# Redesigning a nanobody against a DUF1987 protein

The target is a DUF1987 domain-containing protein from Bacteroidota: MMESLHIEATDDTPKISFNPQNGMMEISSRSLPENAGAFYDKVNNWFKVYLNHAHEKTTVKFHFDYISTSSAKQLIQLFNSLNQLAKSKKVDILWCYDQGDSDMLQTGQRLQKLSEVEFQYQEI

The starting nanobody, numbered sequentially along its chain: QVQLVESGGGLVQAGGSLRLSCAASGSISSIILMGWYRQAPGKQRELVAAIFPSGRTLYADSVKGRFTISRDNAKNTVYLQMNSLKPGDTAVYYCNLRKDSGELIKKYWGQGTQVTVSS

A model of the two together, with the target as the first chain:
Amino acid sequence: MMESLHIEATDDTPKISFNPQNGMMEISSRSLPENAGAFYDKVNNWFKVYLNHAHEKTTVKFHFDYISTSSAKQLIQLFNSLNQLAKSKKVDILWCYDQGDSDMLQTGQRLQKLSEVEFQYQEI
Amino acid sequence: QVQLVESGGGLVQAGGSLRLSCAASGSISSIILMGWYRQAPGKQRELVAAIFPSGRTLYADSVKGRFTISRDNAKNTVYLQMNSLKPGDTAVYYCNLRKDSGELIKKYWGQGTQVTVSS
Repeated sequence: MMESLHIEATDDTPKISFNPQNGMMEISSRSLPENAGAFYDKVNNWFKVYLNHAHEKTTVKFHFDYISTSSAKQLIQLFNSLNQLAKSKKVDILWCYDQGDSDMLQTGQRLQKLSEVEFQYQEI
Repeated sequence: QVQLVESGGGLVQAGGSLRLSCAASGSISSIILMGWYRQAPGKQRELVAAIFPSGRTLYADSVKGRFTISRDNAKNTVYLQMNSLKPGDTAVYYCNLRKDSGELIKKYWGQGTQVTVSS
């Protein structure tokens, strides 16, 4: 049985809560790590293994109050994994943004263009 | 390199106000965040307030409604207006700056300014 991935949020890095048993995945708070590759390697590598043990439905919820350009580039790898998963399993992507945060909504819209899975948007 | 100079700390009675300033100089292009942290004796340093280039702000729950962060982009200076001060606000307050230097985000810290709130 594949283990969950849990990373506590810091001032610079998001909370990661990936549960392979129910397919509920969450990335939240803010992402401006000094080295985005170093932080997101663990996240992306975990998800590549998950593809072999994926739940019948995977839901990935994003809720950022800030995301750096280098972090957004790292999420492209995650979207590639989700595109692959969507060929055989159900995948939902939920992009949440705080009320009035038009910049974060626009960020989600830009990132959706790099994903084959359409985002669902939710104002919080 | 980046230099951060804090000012405005001091001793104040509970219920009083102070205004902290932090001026940034040096290689200050591409600032993506400026803010204030504080550290009380025996405690970990904690975020107090931060401001993004867009003007969007973040506050610790313990200071919401009492503290206000603002930024003067022309002077690369951030301010922390601290109202209704409590003894629990006593700490060294540190200015923090984050900048994008390409592939990395670098963090810079000031030397700190003492805020003491007496009952």

All structures and binding effects here come from computed models of the complex, not from measurements.

1. What does R56K, in the binder's CDR2, do? It is predicted to strengthen binding, and becomes the baseline. Arg56 packs against the target's Asp65, hydrogen-bonds to its backbone and forms a salt bridge with Asp101. Lys56 instead forms salt bridges with the target's Asp65, Asp98 and Asp101. Its compact charged tip probably fits among these carboxylates better than arginine's broad, flat one.

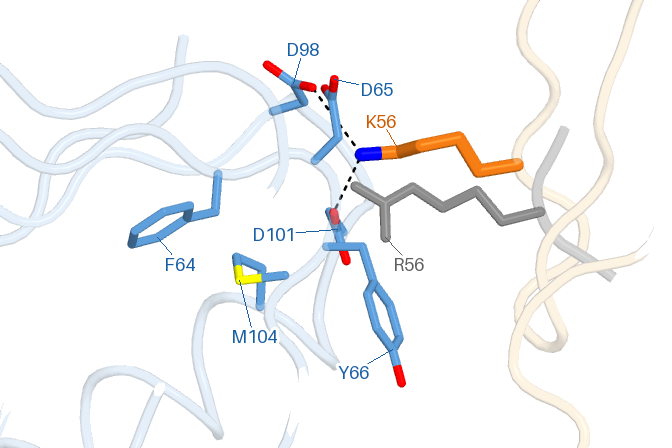
R56K beside the target's Asp65, Asp98 and Asp101, with the old side chain gray, the new one orange and target residues blue. In every panel, a dashed line is a polar contact in that particular model; only those that persist from model to model count as bonds in the text.

2. How does histidine fare at the same position? K56H scores below the baseline. The model cannot place this variant confidently, so its contacts are unknown. Histidine is shorter than lysine and mostly uncharged at neutral pH, which likely makes it a poor partner for the target's aspartates.

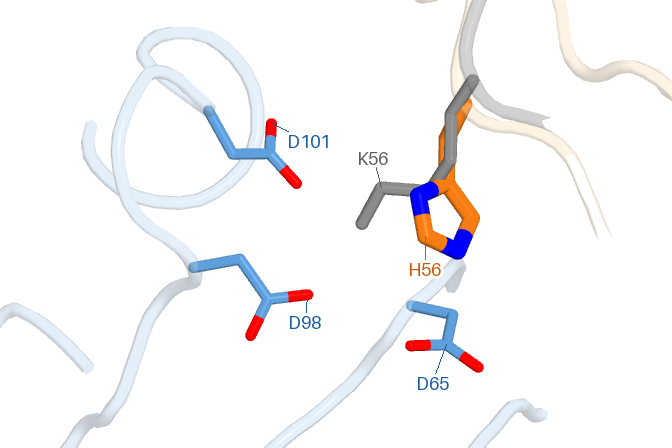
K56H with the target's Asp65, Asp98 and Asp101.

3. What happens when F52L in CDR2 joins R98M and D100L in CDR3? The combination is predicted to be strongly deleterious. In the baseline, the binder's Phe52 rests on the target's Tyr66, Arg98 pairs with its Asp12, and Asp100 grazes its Thr69. No reliable pose emerges afterward. Losing the salt bridge could matter, but the changes cannot be judged separately.

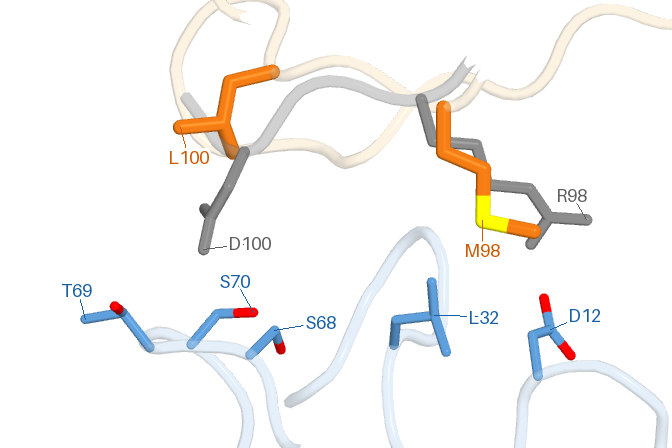
R98M and D100L near the target's Asp12, Leu32 and Thr69.

4. What is the effect of E103D in CDR3? It is predicted to be neutral, so the baseline stays. The binder's Glu103 has no steady contact, and the shorter aspartate only brushes the target's Glu34, Ser70 and Lys73. Keeping the charge at such a loosely engaged position seems to alter little.

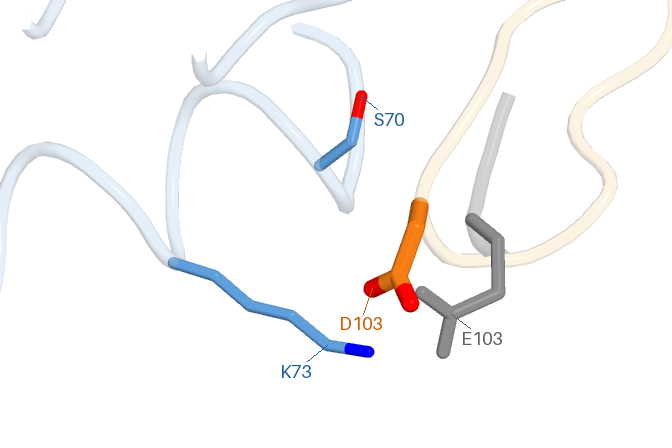
E103D with the target's Ser70 and Lys73.

5. What about R98L by itself? This change is expected to hurt binding. The binder's Arg98 forms a salt bridge with the target's Asp12, whereas Leu98 packs against the target's Leu32. The hydrophobic contact apparently does not repay the lost charge pair.

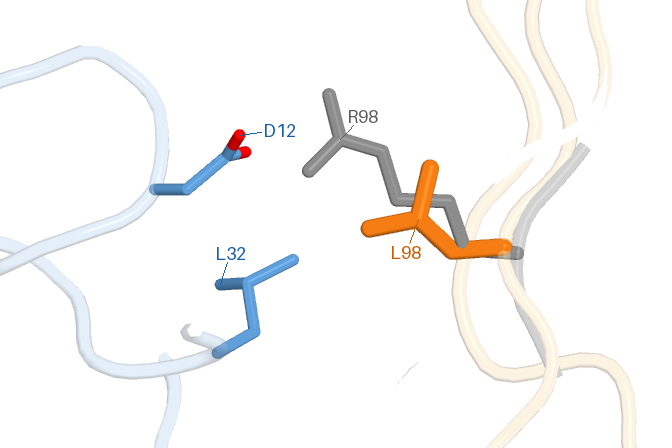
R98L with the target's Asp12 and Leu32.

6. And if R98L comes with F52I and L58I in CDR2? The variant is predicted to bind more weakly than the baseline. Its pose is too uncertain to show what replaces the packing of the binder's Phe52 and Leu58 on the target's Tyr66 and Arg30. Since R98L is unfavorable alone, the result says little about either isoleucine.

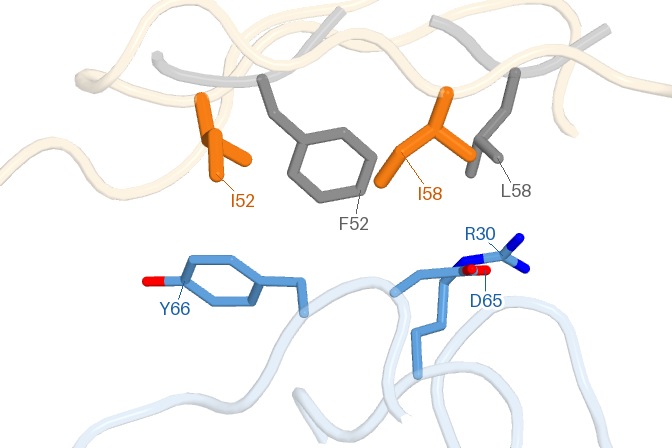
L58I and F52I near the target's Arg30, Asp65 and Tyr66.

7. How do I32V, S54I and G102A, one in each CDR, work together? They score level with the baseline and are not kept. The binder's Ile32 touches the target's Leu32 and Tyr66, while the smaller valine reaches only Tyr66. Ile54 and Ala102 make only glancing contacts. Elsewhere, the binder's Tyr37 gains a hydrogen bond and Arg98 a salt bridge to the target's Asp11, so gains and losses may cancel.

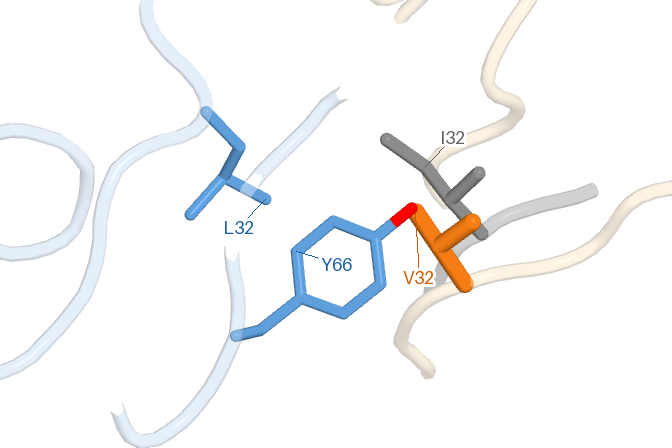
I32V with the target's Leu32 and Tyr66.

8. What does R98I do? It is predicted to weaken binding. Like leucine, the binder's Ile98 settles against the target's Leu32 and gives up the salt bridge to Asp12. Two differently shaped hydrophobic residues giving the same result suggests that the missing positive charge is the cause.

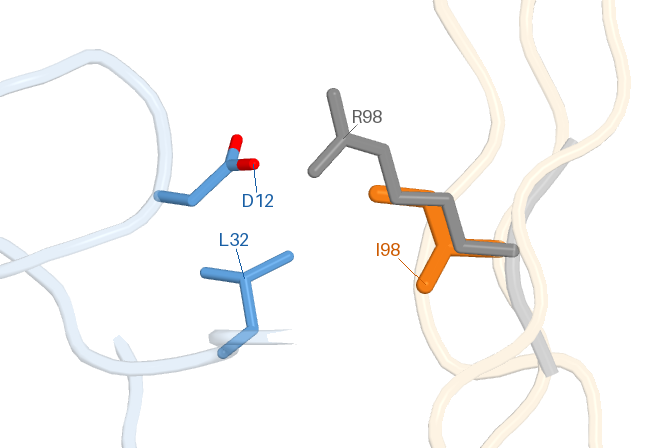
R98I with the target's Asp12 and Leu32.

9. What comes of S54Y in CDR2? Predicted binding is about the same, and serine stays. The binder's Ser54 hardly reaches the target's Asp103, while tyrosine packs against it, and Lys56 gains packing on the target's Asp65. An aromatic ring probably earns little from lying against a charged side chain.

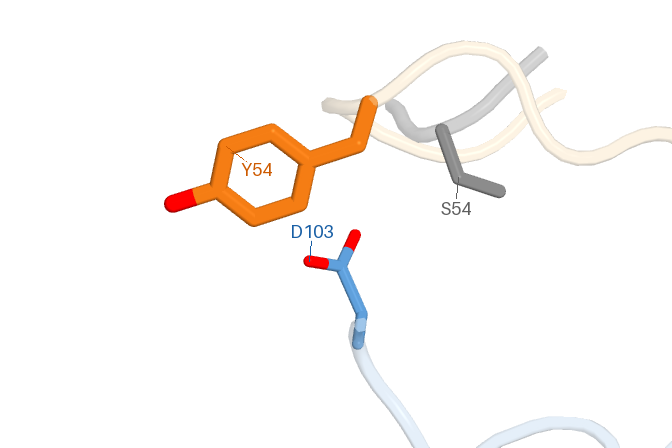
S54Y with the target's Asp103.

10. How does the nearby F52Y compare? It is expected neither to help nor to hurt, and the baseline holds. Both rings pack against the target's Tyr66, and the added hydroxyl finds no evident partner.

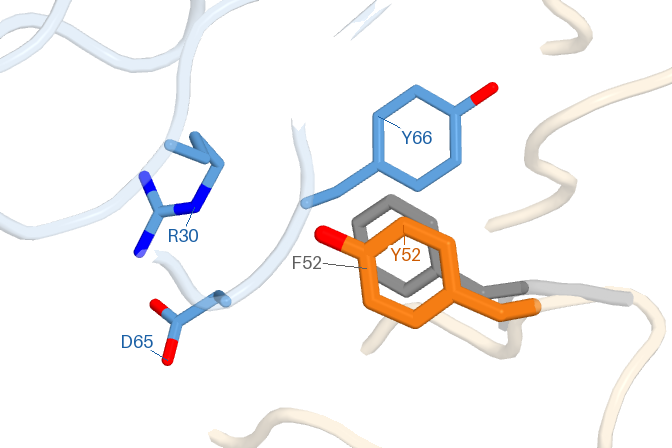
F52Y with the target's Arg30, Asp65 and Tyr66.

11. What follows from combining F52L with R98K and I105V in CDR3? The set is predicted to be beneficial and becomes the baseline. The binder's Lys98 keeps the salt bridge to the target's Asp12 and also packs on Leu32, offering both charge and hydrophobic contact. Leu52 lies against the target's Asp65, while the binder's Pro53 takes over on Tyr66. Val105 packs on the target's Leu32 and Pro33, giving up isoleucine's packing and backbone hydrogen bond with Glu34. The binder's Lys56 gains packing on Asp65 but loses its bridge to Asp101. Lys98 is an appealing explanation, though no change is tested alone.

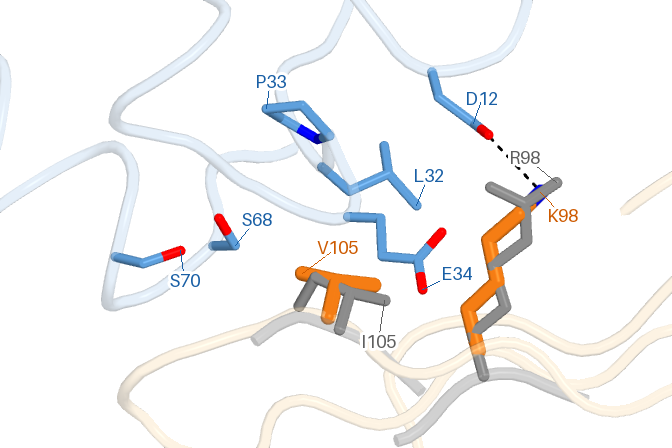
I105V and R98K with the target's Asp12, Leu32, Pro33 and Glu34.

12. What do L52I, L104Q and V105I do to this baseline? Together they score below it. The binder's Ile52 still packs on the target's Asp65, and Gln104, like the leucine before it, is barely in contact. Ile105 keeps valine's partners and adds the target's Ser68, while Tyr37 gains packing on Asp11. These contacts do not explain the decline.

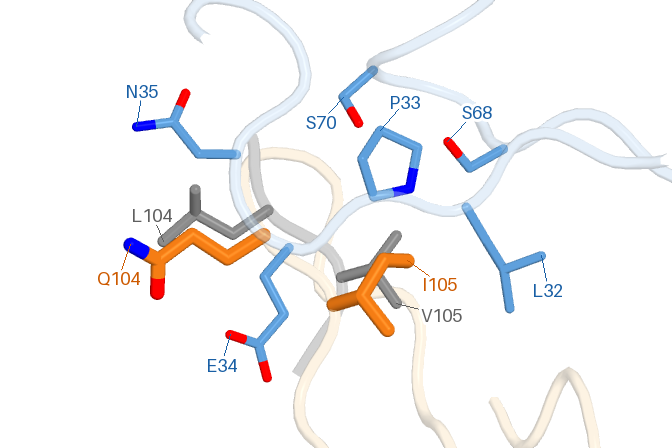
V105I and L104Q with the target's Leu32, Pro33, Glu34, Asn35 and Ser68.

13. What if L52I and V105I are paired with S54N instead? This version is also predicted to bind more weakly. The binder's Asn54 hydrogen-bonds to the target's Asp101 and Asp103, and Lys56 regains its bridge to Asp101. However, Lys56 stops packing on the target's Asp65, Lys98 leaves Leu32, and Ile105 trades Pro33 for Glu34. Suspicion falls on the isoleucines shared with step 12, without singling out either.

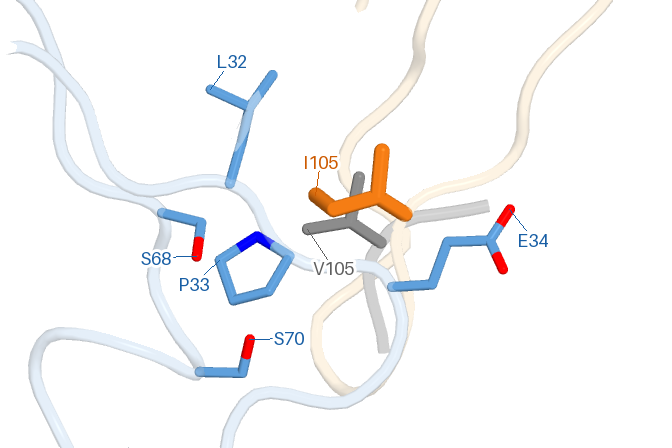
V105I with the target's Leu32, Pro33 and Glu34.

14. How does the design respond to I32V, P53V in CDR2 and V105L? They are expected to hurt binding. The binder's Val32 stays on the target's Tyr66, but Val53 loses proline's contact with that ring. Leu105 keeps the target's Leu32 and loses Pro33. Thinner packing at both sites may be responsible, and removing a rigid proline could also loosen CDR2.

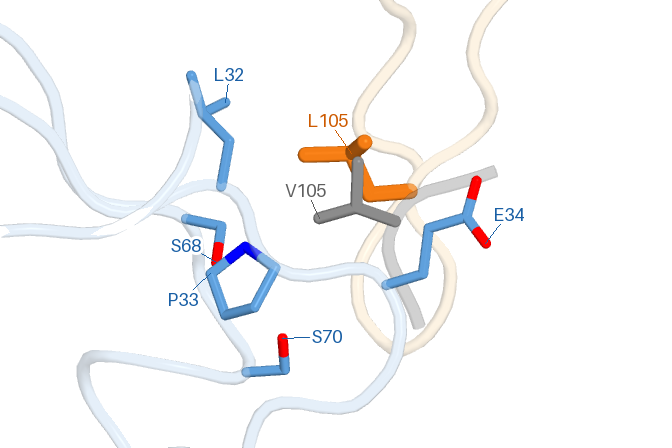
V105L with the target's Leu32, Pro33 and Glu34.

15. What does I32F do in CDR1? It is predicted to be neutral and is not kept. Isoleucine packs on the target's Tyr66, whereas phenylalanine finds no steady contact, and the binder's Val105 slips off Pro33. New contacts may compensate: the binder's Asp100 hydrogen-bonds to Tyr66 and packs on Ser68, and Tyr37 packs on Asp11.

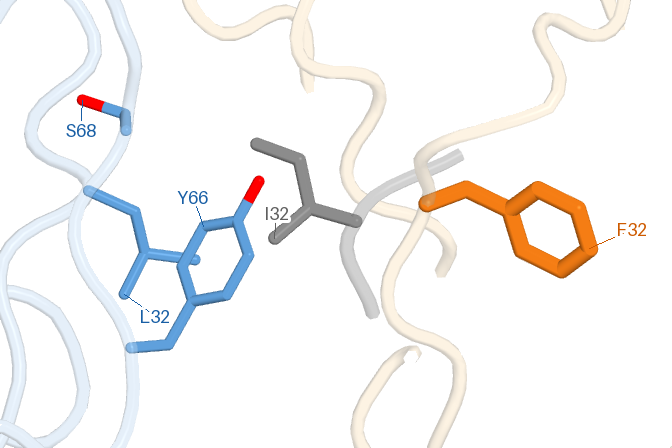
I32F with the target's Leu32, Tyr66 and Ser68.

16. And L104I in CDR3? It scores about the same as the baseline, which stays. Either side chain only skims the target around Glu34, so its shape probably matters little. As in step 15, the binder's Asp100 picks up the target's Tyr66 and Ser68 while Val105 loses Pro33.

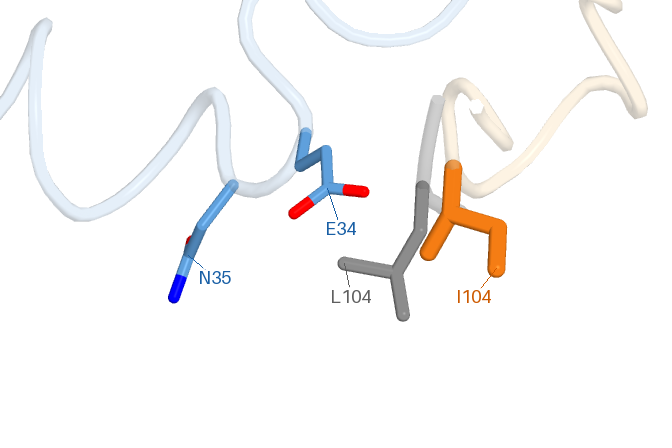
L104I with the target's Glu34 and Asn35.

17. What is the result of I32K, P53A and V105L together? They are predicted to weaken binding sharply. The binder's Lys32 still packs on the target's Tyr66, but Ala53 does not, and Leu52 moves there from Asp65. Leu105 loses the target's Pro33, though it gains a backbone hydrogen bond with Glu34. Framework Tyr37 gains contacts with the target's Asp11 and Asp12, while the binder's Leu47 leaves Asp11 and Lys56 stops packing on Asp65. The losses at positions 53 and 105 echo step 14, and a charge at position 32 may add to the cost.

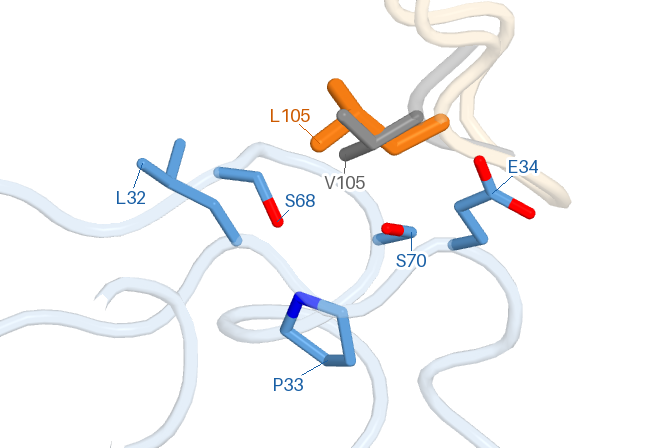
V105L with the target's Leu32, Pro33 and Glu34.

18. What happens with L33K in CDR1, S54N and L104E? The variant is predicted to bind more tightly, and all three changes are kept. The binder's Leu33 scarcely meets the target's Leu32, but Lys33 packs against it and forms a salt bridge with Asp12. Asn54 hydrogen-bonds to the backbone of the target's Asp65, while Glu104 stays peripheral. The binder's Lys56 recovers its bridge to Asp101, and Lys98 hydrogen-bonds to the backbone of Leu32. In exchange, the binder's Lys107 leaves Asp12, Leu52 leaves Asp65 and Val105 leaves Leu32. Lys33 plausibly helps by matching both the acidic and hydrophobic parts of this site, but its share is not isolated.

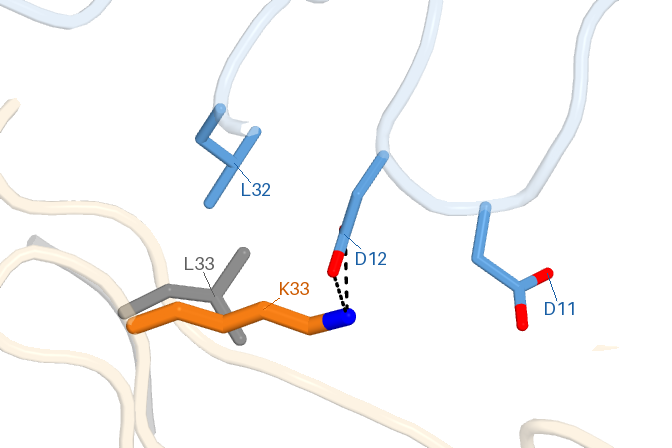
L33K with the target's Asp11, Asp12 and Leu32.

The best design carries L33K, F52L, S54N, R56K, R98K, L104E and I105V. It scores far above the starting nanobody, with a moderately confident predicted interface: QVQLVESGGGLVQAGGSLRLSCAASGSISSIIKMGWYRQAPGKQRELVAAILPNGKTLYADSVKGRFTISRDNAKNTVYLQMNSLKPGDTAVYYCNLKKDSGEEVKKYWGQGTQVTVSS

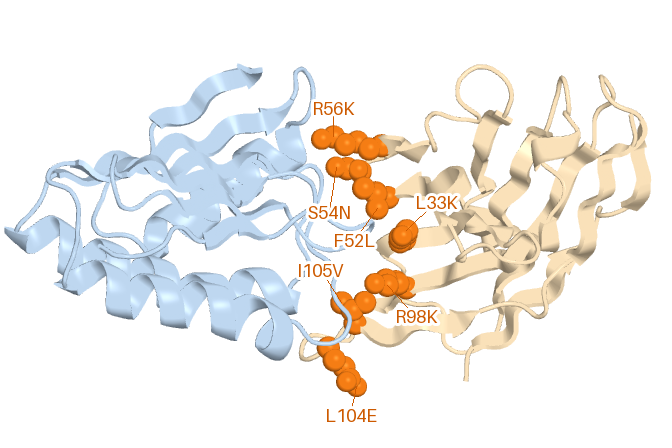
The final complex, with the target pale blue, the binder pale orange and side chains that differ from the start as orange spheres.

What does this target want from a binder? The predictions favor positive charge at two acidic patches. Binder position 56 faces the target's Asp65, Asp98 and Asp101, and lysine does better there than arginine or histidine. Position 98 faces the target's Asp12 and Leu32, and fares worse with leucine or isoleucine than with arginine. Lysines at 98 and 33 can pair with that aspartate while packing on the leucine, though both arrive alongside other changes.

Around these charges, the favored design is snugly packed. The binder's Ile32 and Pro53 lie on the target's Tyr66, Val105 on Pro33 and Glu34, Leu58 on Arg30, and Tyr37 and Leu47 on Asp11. Polar contacts complete the interface, from the binder's Asn54, Asp100, Glu103 and Lys107 to the target's Asp65, Thr69, Lys73 and Glu34, respectively. Binder positions 54, 103 and 104 appear tolerant of the single changes tried.

The predictions argue most clearly against removing the positive charge at 56 or 98. They also disfavor replacing Pro53, enlarging Val105 or putting isoleucine at 52, though that evidence comes only from combined changes.